# CutA and a Nanobody: Reading an Interface One Substitution at a Time

## The target and its site

Our target was the divalent-cation tolerance protein CutA from an archaeon, possibly one domain of it. CutA proteins typically assemble as trimers.

Target sequence: MASIILSTVSKMEDAERIAEILVTERLAACVNIIGPISSVYRWKDKIEKRTELTLLIKTSRERSKSAMYRLTEIHPYEVPEAISLDTSDGSSKYLKWIEDSTVVR

The site combined helix residues (E13, D14, E16, R17, E20, I21, E73, I74), strand residues (T8, S39, Y41, W43, E48, R50, E52) and loop residues (K11, H75, P76, Y77, E78). It was rich in acids, with a few bases and aromatic rings among them.

The binder was a nanobody, numbered sequentially along its chain.

Starting binder sequence: QVKLQESGGGLVQPGESLTLSCAVSVRNFSKYDMGWYRQAPGKQREMVASIYVGDYTKYLDSVKGRFTVSRDNTKNTVKLQMNSLKPEDTAIYYCNAIKKLRPGEYEYWGQGTQVTVSS

Predicted structure:
Amino acid sequence: MASIILSTVSKMEDAERIAEILVTERLAACVNIIGPISSVYRWKDKIEKRTELTLLIKTSRERSKSAMYRLTEIHPYEVPEAISLDTSDGSSKYLKWIEDSTVVR
Amino acid sequence: QVKLQESGGGLVQPGESLTLSCAVSVRNFSKYDMGWYRQAPGKQREMVASIYVGDYTKYLDSVKGRFTVSRDNTKNTVKLQMNSLKPEDTAIYYCNAIKKLRPGEYEYWGQGTQVTVSS
């Protein structure tokens, strides 16, 4: 089965670096970089509006915790977004590919 | 508040080596992206080597295999090992630090250190 990890960064360079590291280390099968997005949030009691990028990190359920830990290590923000969602279902060949791509070495 | 101090520059012959060092006075140094840039007379400043949070590195194509960037997060230092130096490596070398916050980011520069490779 698979998990999707959500994260956010401000620069494409960081998104690409994070994606390359996670895939190369077999912590993710695929990372989609989505954006530009508009982010609205409270920070130090003010409402901020920023342009950012979303990372969709597709990994196996087995590797999800390791992937989130690694993500927080390499993420540029001091308080990085790393939220895991378990998939309820998926096409068998795609789920198999995710498992095969994230085999522990 | 953030201070970057480069050292290790000098005059060398082609083929020799130098090690540049940058001391950085910050908290949470491991969350800074660090880099070395250089600027030769009459040219624009260019990235030479970067070392990102998590120790991922990038290099200018012309220095790959000759230069190595590294960081020591316990001593708050970044080093640039420059091997097989060539006259075209002559420039002022600057240490760069970027801290990314949500929101925003801050960029800091050192004063630079001269590297001269005799022709």

Every structure and every binding outcome described here was computed; nothing was measured at the bench. Each mutant was compared with the working design, meaning the best one so far. At the outset, the model could not place the binder on CutA with any confidence.

## The CDR3 tip and its neighbours

The first mutant carried R102→F + P103→T + E105→I, all in the binder's CDR3. With no trustworthy placement, the old contacts were unknown. The modelled interaction got weaker, and the working design stayed. The mutant had no reliable placement either, so the drop went unexplained.

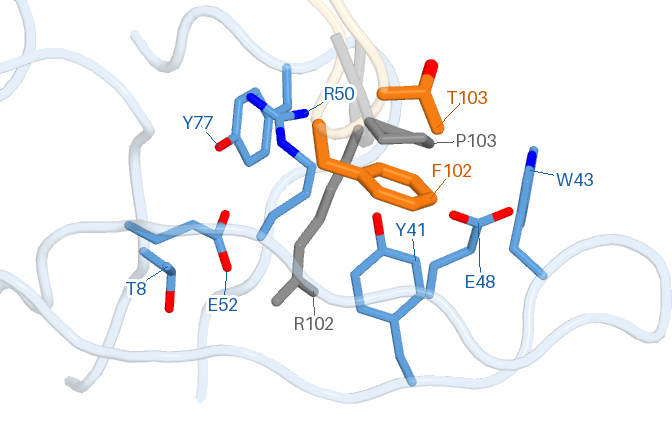
Binder substitutions R102→F and P103→T near target residues Y41, W43, R50 and E52, with old side chains gray, new ones orange and the target's residues blue. Dashes in these pictures mark polar contacts in a single prediction; the text follows the consensus of the predictions, so the two can differ.

Next came K99→R, also in CDR3, exchanging one positive side chain for another. Its old contacts were equally unknown. In silico the result was level with the working design, which was kept. Conserved charge may be why little changed, though no dependable pose was there to confirm it.

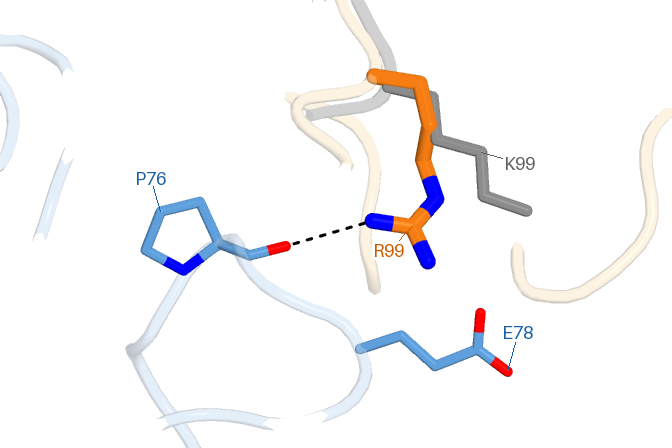
Binder substitution K99→R beside target residues P76 and E78.

The next mutant spanned three loops: K31→Y in CDR1, Y56→D in CDR2 and K100→W in CDR3. Again, no prior contacts could be read. It underperformed in silico and was dropped. Without a reliable pose, we could not say which substitution was responsible.

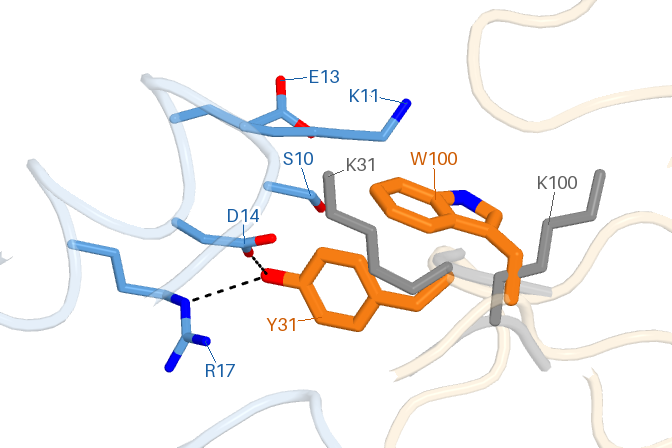
Binder substitutions K31→Y and K100→W near target residues K11, E13, D14 and R17, with the old binder laid onto the new pose.

Then K100→Q was tried alone, replacing a positive side chain with a neutral, polar one. The modelled interface improved, and Q100 entered the working design. Now a pose emerged: Q100 hydrogen-bonded to the target's D14 and lay against P76. Polar glutamine suits an acid, but lysine could also bond there, so the contacts don't explain why Q did better.

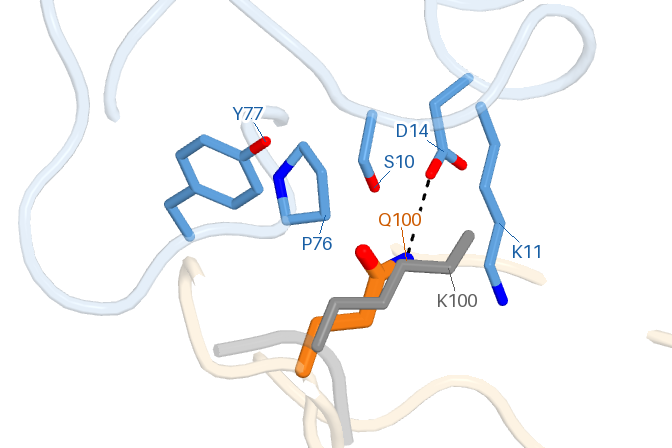
Binder substitution K100→Q near target residues K11, D14, P76 and Y77.

## CDR1 and CDR2 along the helices

With a pose in hand, the next mutant combined K31→R + V53→I + Y56→W. K31's side chain had hydrogen-bonded to the backbone of T72 and H75. V53 had made a backbone hydrogen bond to R17 and packed against I74, while Y56 had rested on R17. The mutant outperformed its parent in silico, and all three substitutions were carried forward. R31 now reached the backbone of E73 and H75, and I53 kept V53's contacts. W56 covered E16, R17 and E20, with a hydrogen bond to E20. The larger aromatic surface probably helped, but the three changes were not separated.

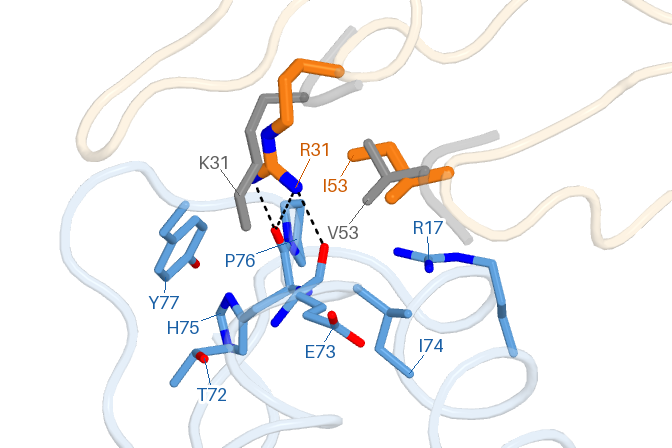
Binder substitutions K31→R and V53→I near target residues R17, E73, I74 and H75.

## CDR3 between the strands and the 75–78 loop

K99→R returned in this new background, where K99 had no steady contact with the target. This time the modelled interaction got weaker, and K99 stayed. Yet R99 had gained a salt bridge with E78 and a side-chain hydrogen bond to the backbone of P76, and I53 now touched P76. These added contacts don't account for the loss.

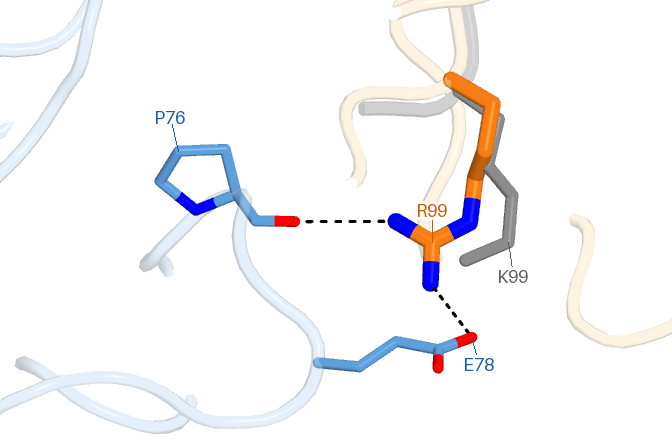
Binder substitution K99→R beside target residues P76 and E78, in the updated design.

The next mutant was L101→I + R102→F + P103→I. L101 had only grazed Y77. R102 had packed against Y41 and Y77 and formed a salt bridge with E52, while P103 had leaned on W43, E48 and R50. The modelled interface deteriorated sharply, and the substitutions were rejected. The confident placement vanished. Phenylalanine cannot pair with E52 by charge, a likely contributor, though three changes came together.

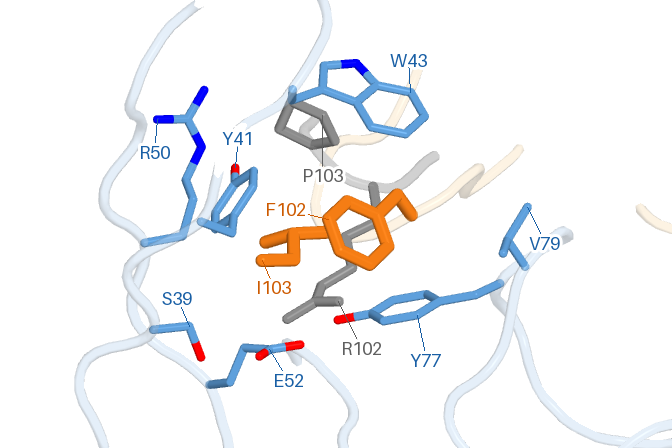
Binder substitutions R102→F and P103→I near target residues Y41, W43, R50 and E52.

A second triple touched the same stretch: K58→Y in CDR2, with R102→W + P103→S. K58 had formed a salt bridge with E13; R102 and P103 had the contacts just described. This mutant, too, fell far behind in silico, and the working design stood. Its placement was lost as well. Two positive charges facing acids had gone, which may have mattered, but the blame remains shared.

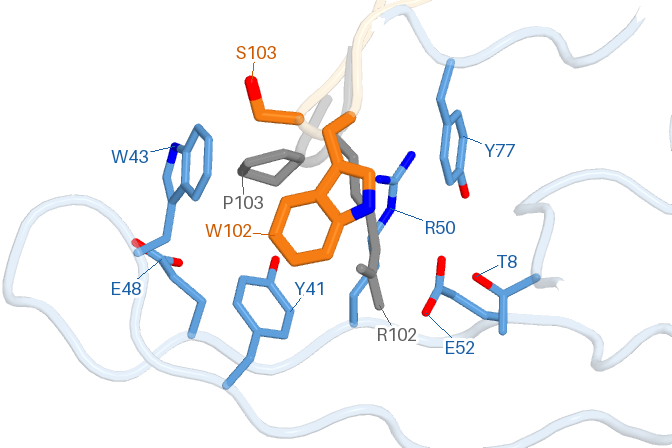
Binder substitutions R102→W and P103→S near target residues Y41, W43, E48 and E52.

P103→A then tested that position alone, trimming a side chain that had packed on W43, E48 and R50. The modelled interaction held steady, with no clear gain, so P103 was retained. A103 made only light contact with Y41, E48 and R50. Meanwhile L101 packed against E78, and R102 gained a backbone hydrogen bond to it. Those gains may have offset the lost packing.

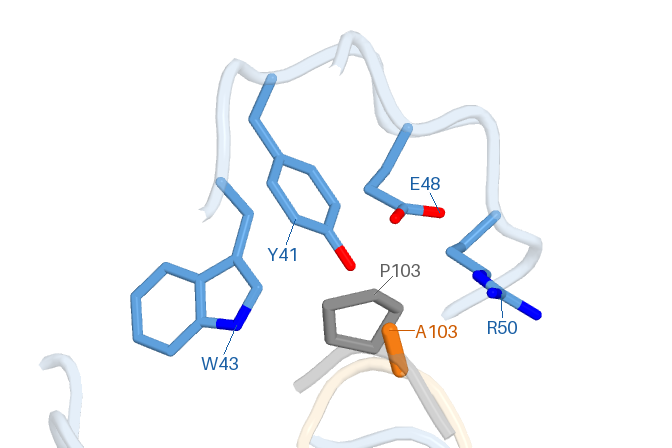
Binder substitution P103→A near target residues Y41, W43, E48 and R50.

The following mutant joined G54→A in CDR2 with Q100→K + L101→F in CDR3. G54 had brushed I21 and I74. Q100 had bonded to D14 and packed on K11 and P76, and L101 had skimmed Y77. The modelled interaction got stronger, and all three changes were adopted. K100 formed salt bridges with E13 and D14 and packed on K11, D14 and P76. A54 and F101 still made only slight contact. Elsewhere, I53 packed on R17, while P103 reached Y41 and made a backbone hydrogen bond to R50. Lysine's charge suits this acidic pair, a plausible but unisolated reason. Since glutamine had won here earlier, the surroundings evidently matter.

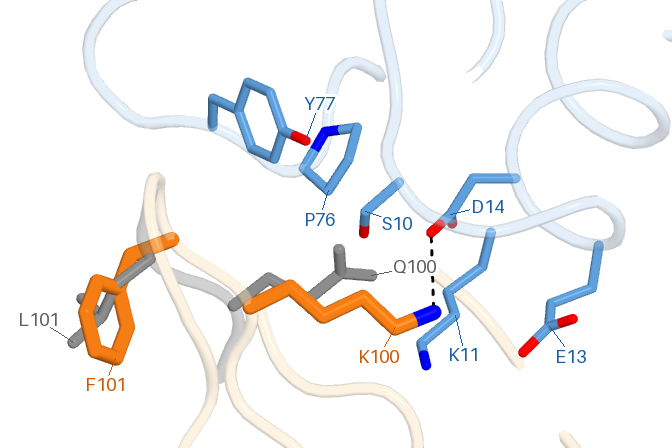
Binder substitutions Q100→K and L101→F near target residues K11, E13, D14 and Y77.

P103→A came back in that background. P103 now packed on Y41, W43, E48 and R50, with its backbone bonded to R50. The mutant outperformed the working design in silico, and A103 was kept. It packed only on E48 but preserved the backbone bond. F101 now lay against E78, and R102 gained a backbone hydrogen bond to E78. The smaller side chain may have let its neighbours settle closer.

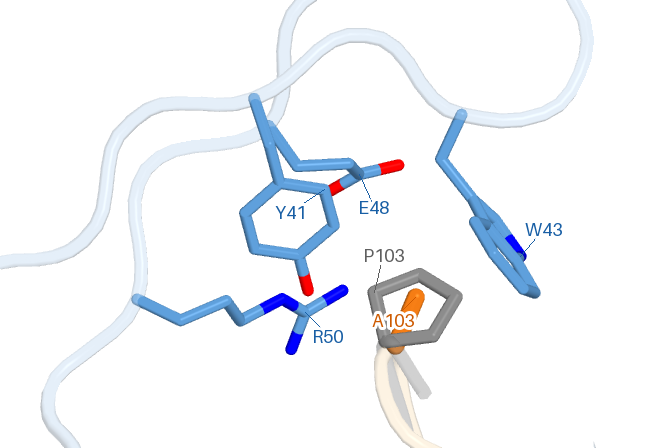
Binder substitution P103→A near target residues Y41, W43, E48 and R50, in the updated design.

## CDR1 and CDR2 revisited

R31→K + Y52→M + K58→S followed. R31's side chain had bonded to the backbone of E73 and H75, Y52 had packed on E13 and R17, and K58 had barely met E16. The modelled interface deteriorated, and none of the three was kept. K31 bonded to the backbone of T72, E73 and H75, and M52 packed on E13, D14 and R17, but S58 had no steady contact. I53 picked up P76. W56 lost its hydrogen bond to E20, R102 lost its backbone bond to E78, and the binder's D33 sat near E13, like charge against like. Those losses may explain the result, but not which substitution caused it.

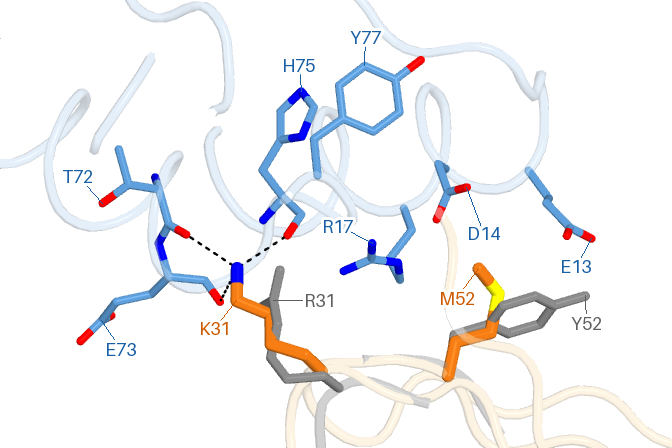
Binder substitutions R31→K and Y52→M near target residues E13, R17, E73 and H75.

## R102 and the E52 pocket

R102→S changed one residue. R102 had packed on Y41 and Y77, paired with E52 and made a backbone hydrogen bond to E78. The modelled interaction got far weaker, and R102 stayed. S102 packed on Y77 and made backbone bonds to Y41 and R50. K99 gained a salt bridge with E78, but K100 lost its pairing with E13 and A103 its backbone bond to R50. Short, uncharged serine could not replace the salt bridge to E52, the likeliest reason.

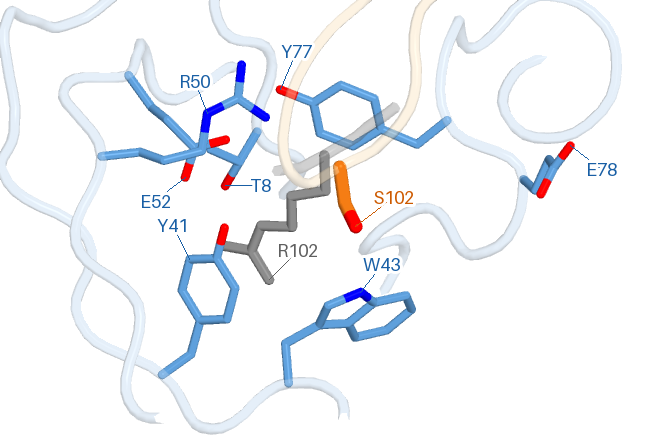
Binder substitution R102→S near target residues Y41, R50, E52 and Y77.

The next mutant paired another change there with two more: K100→R + R102→N + E105→S. K100 had salt bridges with E13 and D14 and packed on P76; R102 had the contacts above; E105 barely met K11. It underperformed in silico and was set aside. R100 kept only the D14 salt bridge and packed on K11, while S105 had no steady contact. N102 packed on W43, Y77 and V79, made a backbone bond to Y41, and used its side chain to bond the backbone of E78 and V79. Uncharged asparagine left E52 unpaired, probably part of the cost.

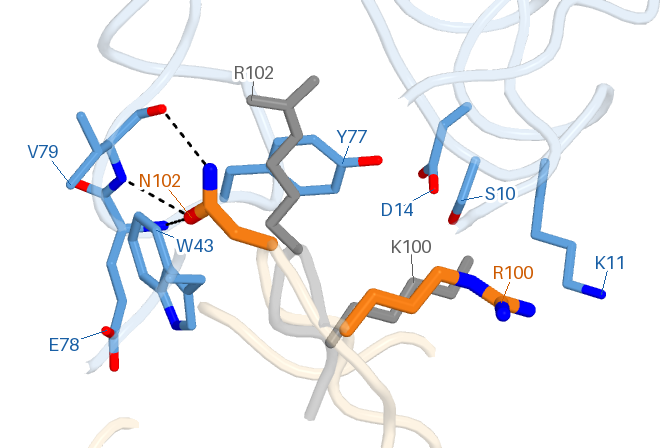
Binder substitutions K100→R and R102→N near target residues K11, D14, Y77 and E78.

## Single positions in CDR2 and CDR3

W56→F altered a ring that had packed on E16, R17 and E20 and hydrogen-bonded to E20. The modelled interaction weakened, so W56 remained. F56 still packed on R17 and E20, but the contact with E16 and the hydrogen bond were gone. Phenylalanine is smaller and has no polar group in its ring, which fits the loss.

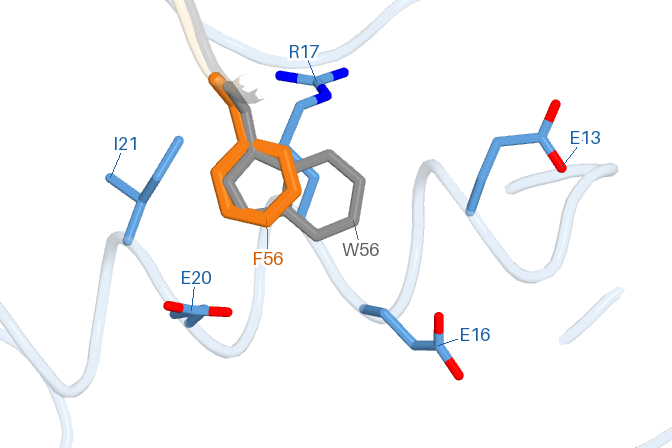
Binder substitution W56→F near target residues E13, E16, R17 and E20.

G104→L put a bulky side chain where glycine had only brushed R50. The modelled interface deteriorated badly, and G104 was kept. The confident placement disappeared, perhaps because leucine's bulk did not fit.

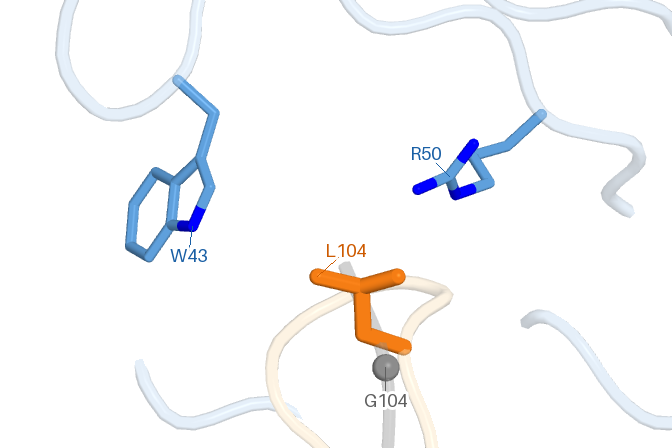
Binder substitution G104→L near target residues W43 and R50.

A103→L enlarged a residue that had packed on E48 and made a backbone bond to R50. In silico, the two were practically even, and A103 stayed. L103 packed on Y41, W43, E48 and R50, but the backbone bond was no longer seen. One may have offset the other.

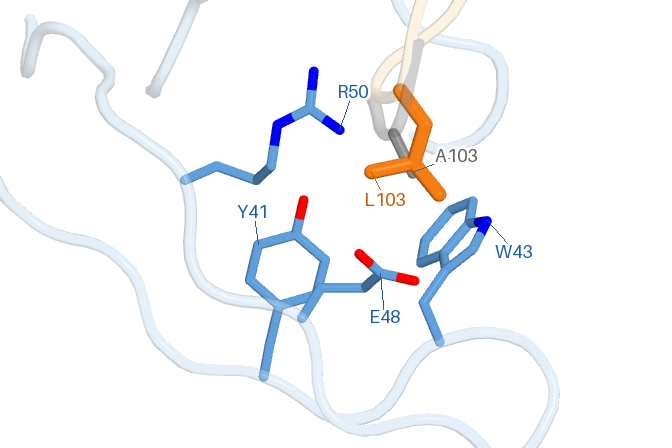
Binder substitution A103→L near target residues Y41, W43, E48 and R50.

Y52→N replaced the ring that had packed on E13 and R17. The mutant underperformed by a wide margin in silico, and Y52 was retained. No dependable placement survived. Small, polar asparagine cannot offer the same packing surface, a reasonable explanation.

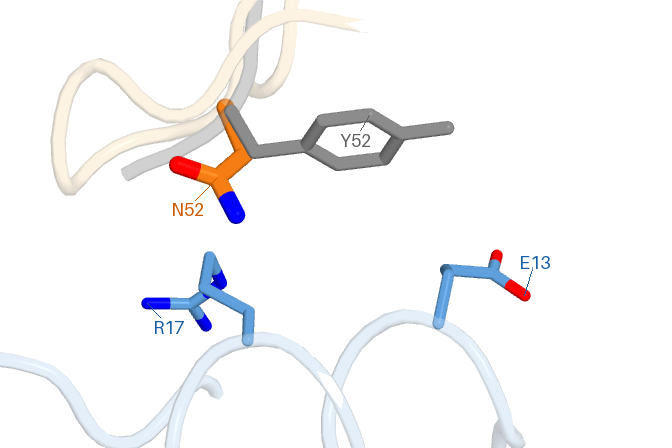
Binder substitution Y52→N near target residues E13 and R17, with the variant laid onto the earlier design's pose.

## The finished design

The overall best was therefore the mutant that brought in A103. Against the start it carried K31→R, V53→I, G54→A, Y56→W, L101→F and P103→A, with K100 back to its original lysine. Its predicted interaction was far stronger than the starting design's, and its modelled pose moderately confident.

Final binder sequence: QVKLQESGGGLVQPGESLTLSCAVSVRNFSRYDMGWYRQAPGKQREMVASIYIADWTKYLDSVKGRFTVSRDNTKNTVKLQMNSLKPEDTAIYYCNAIKKFRAGEYEYWGQGTQVTVSS

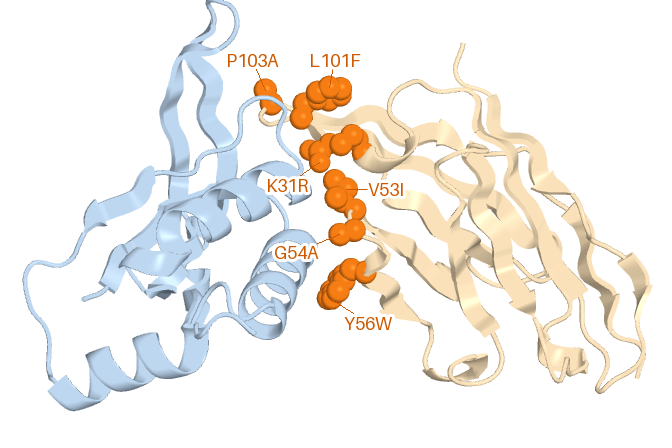
The whole final complex, with the target pale blue, the binder pale orange and the side chains that differ from the start shown as orange spheres.

## What this site wants from a binder

The predictions favored a long, positive side chain at 102, held between Y41 and Y77 and paired with E52. Serine alone was costly there, and every mutant that replaced R102 ranked lower, though the others carried further changes. They also favored aromatic rings in CDR2: tyrosine at 52, over E13 and R17, and tryptophan at 56, over E16, R17 and E20.

Position 100 faced E13 and D14. Lysine fit the final background, but glutamine had served better in the starting one, so that lesson depends on context. R31, I53, A54 and F101 arrived in winning groups, and their separate worth is unproven. At 103, alanine was favored over proline only in the later background, and leucine matched it, so side-chain size alone did not decide the matter.

What to avoid, on these predictions, is bulk at G104, loss of the ring at Y52 and loss of the charge at R102. K99→R is a caution too: new contacts, even a salt bridge, did not guarantee a better modelled interface.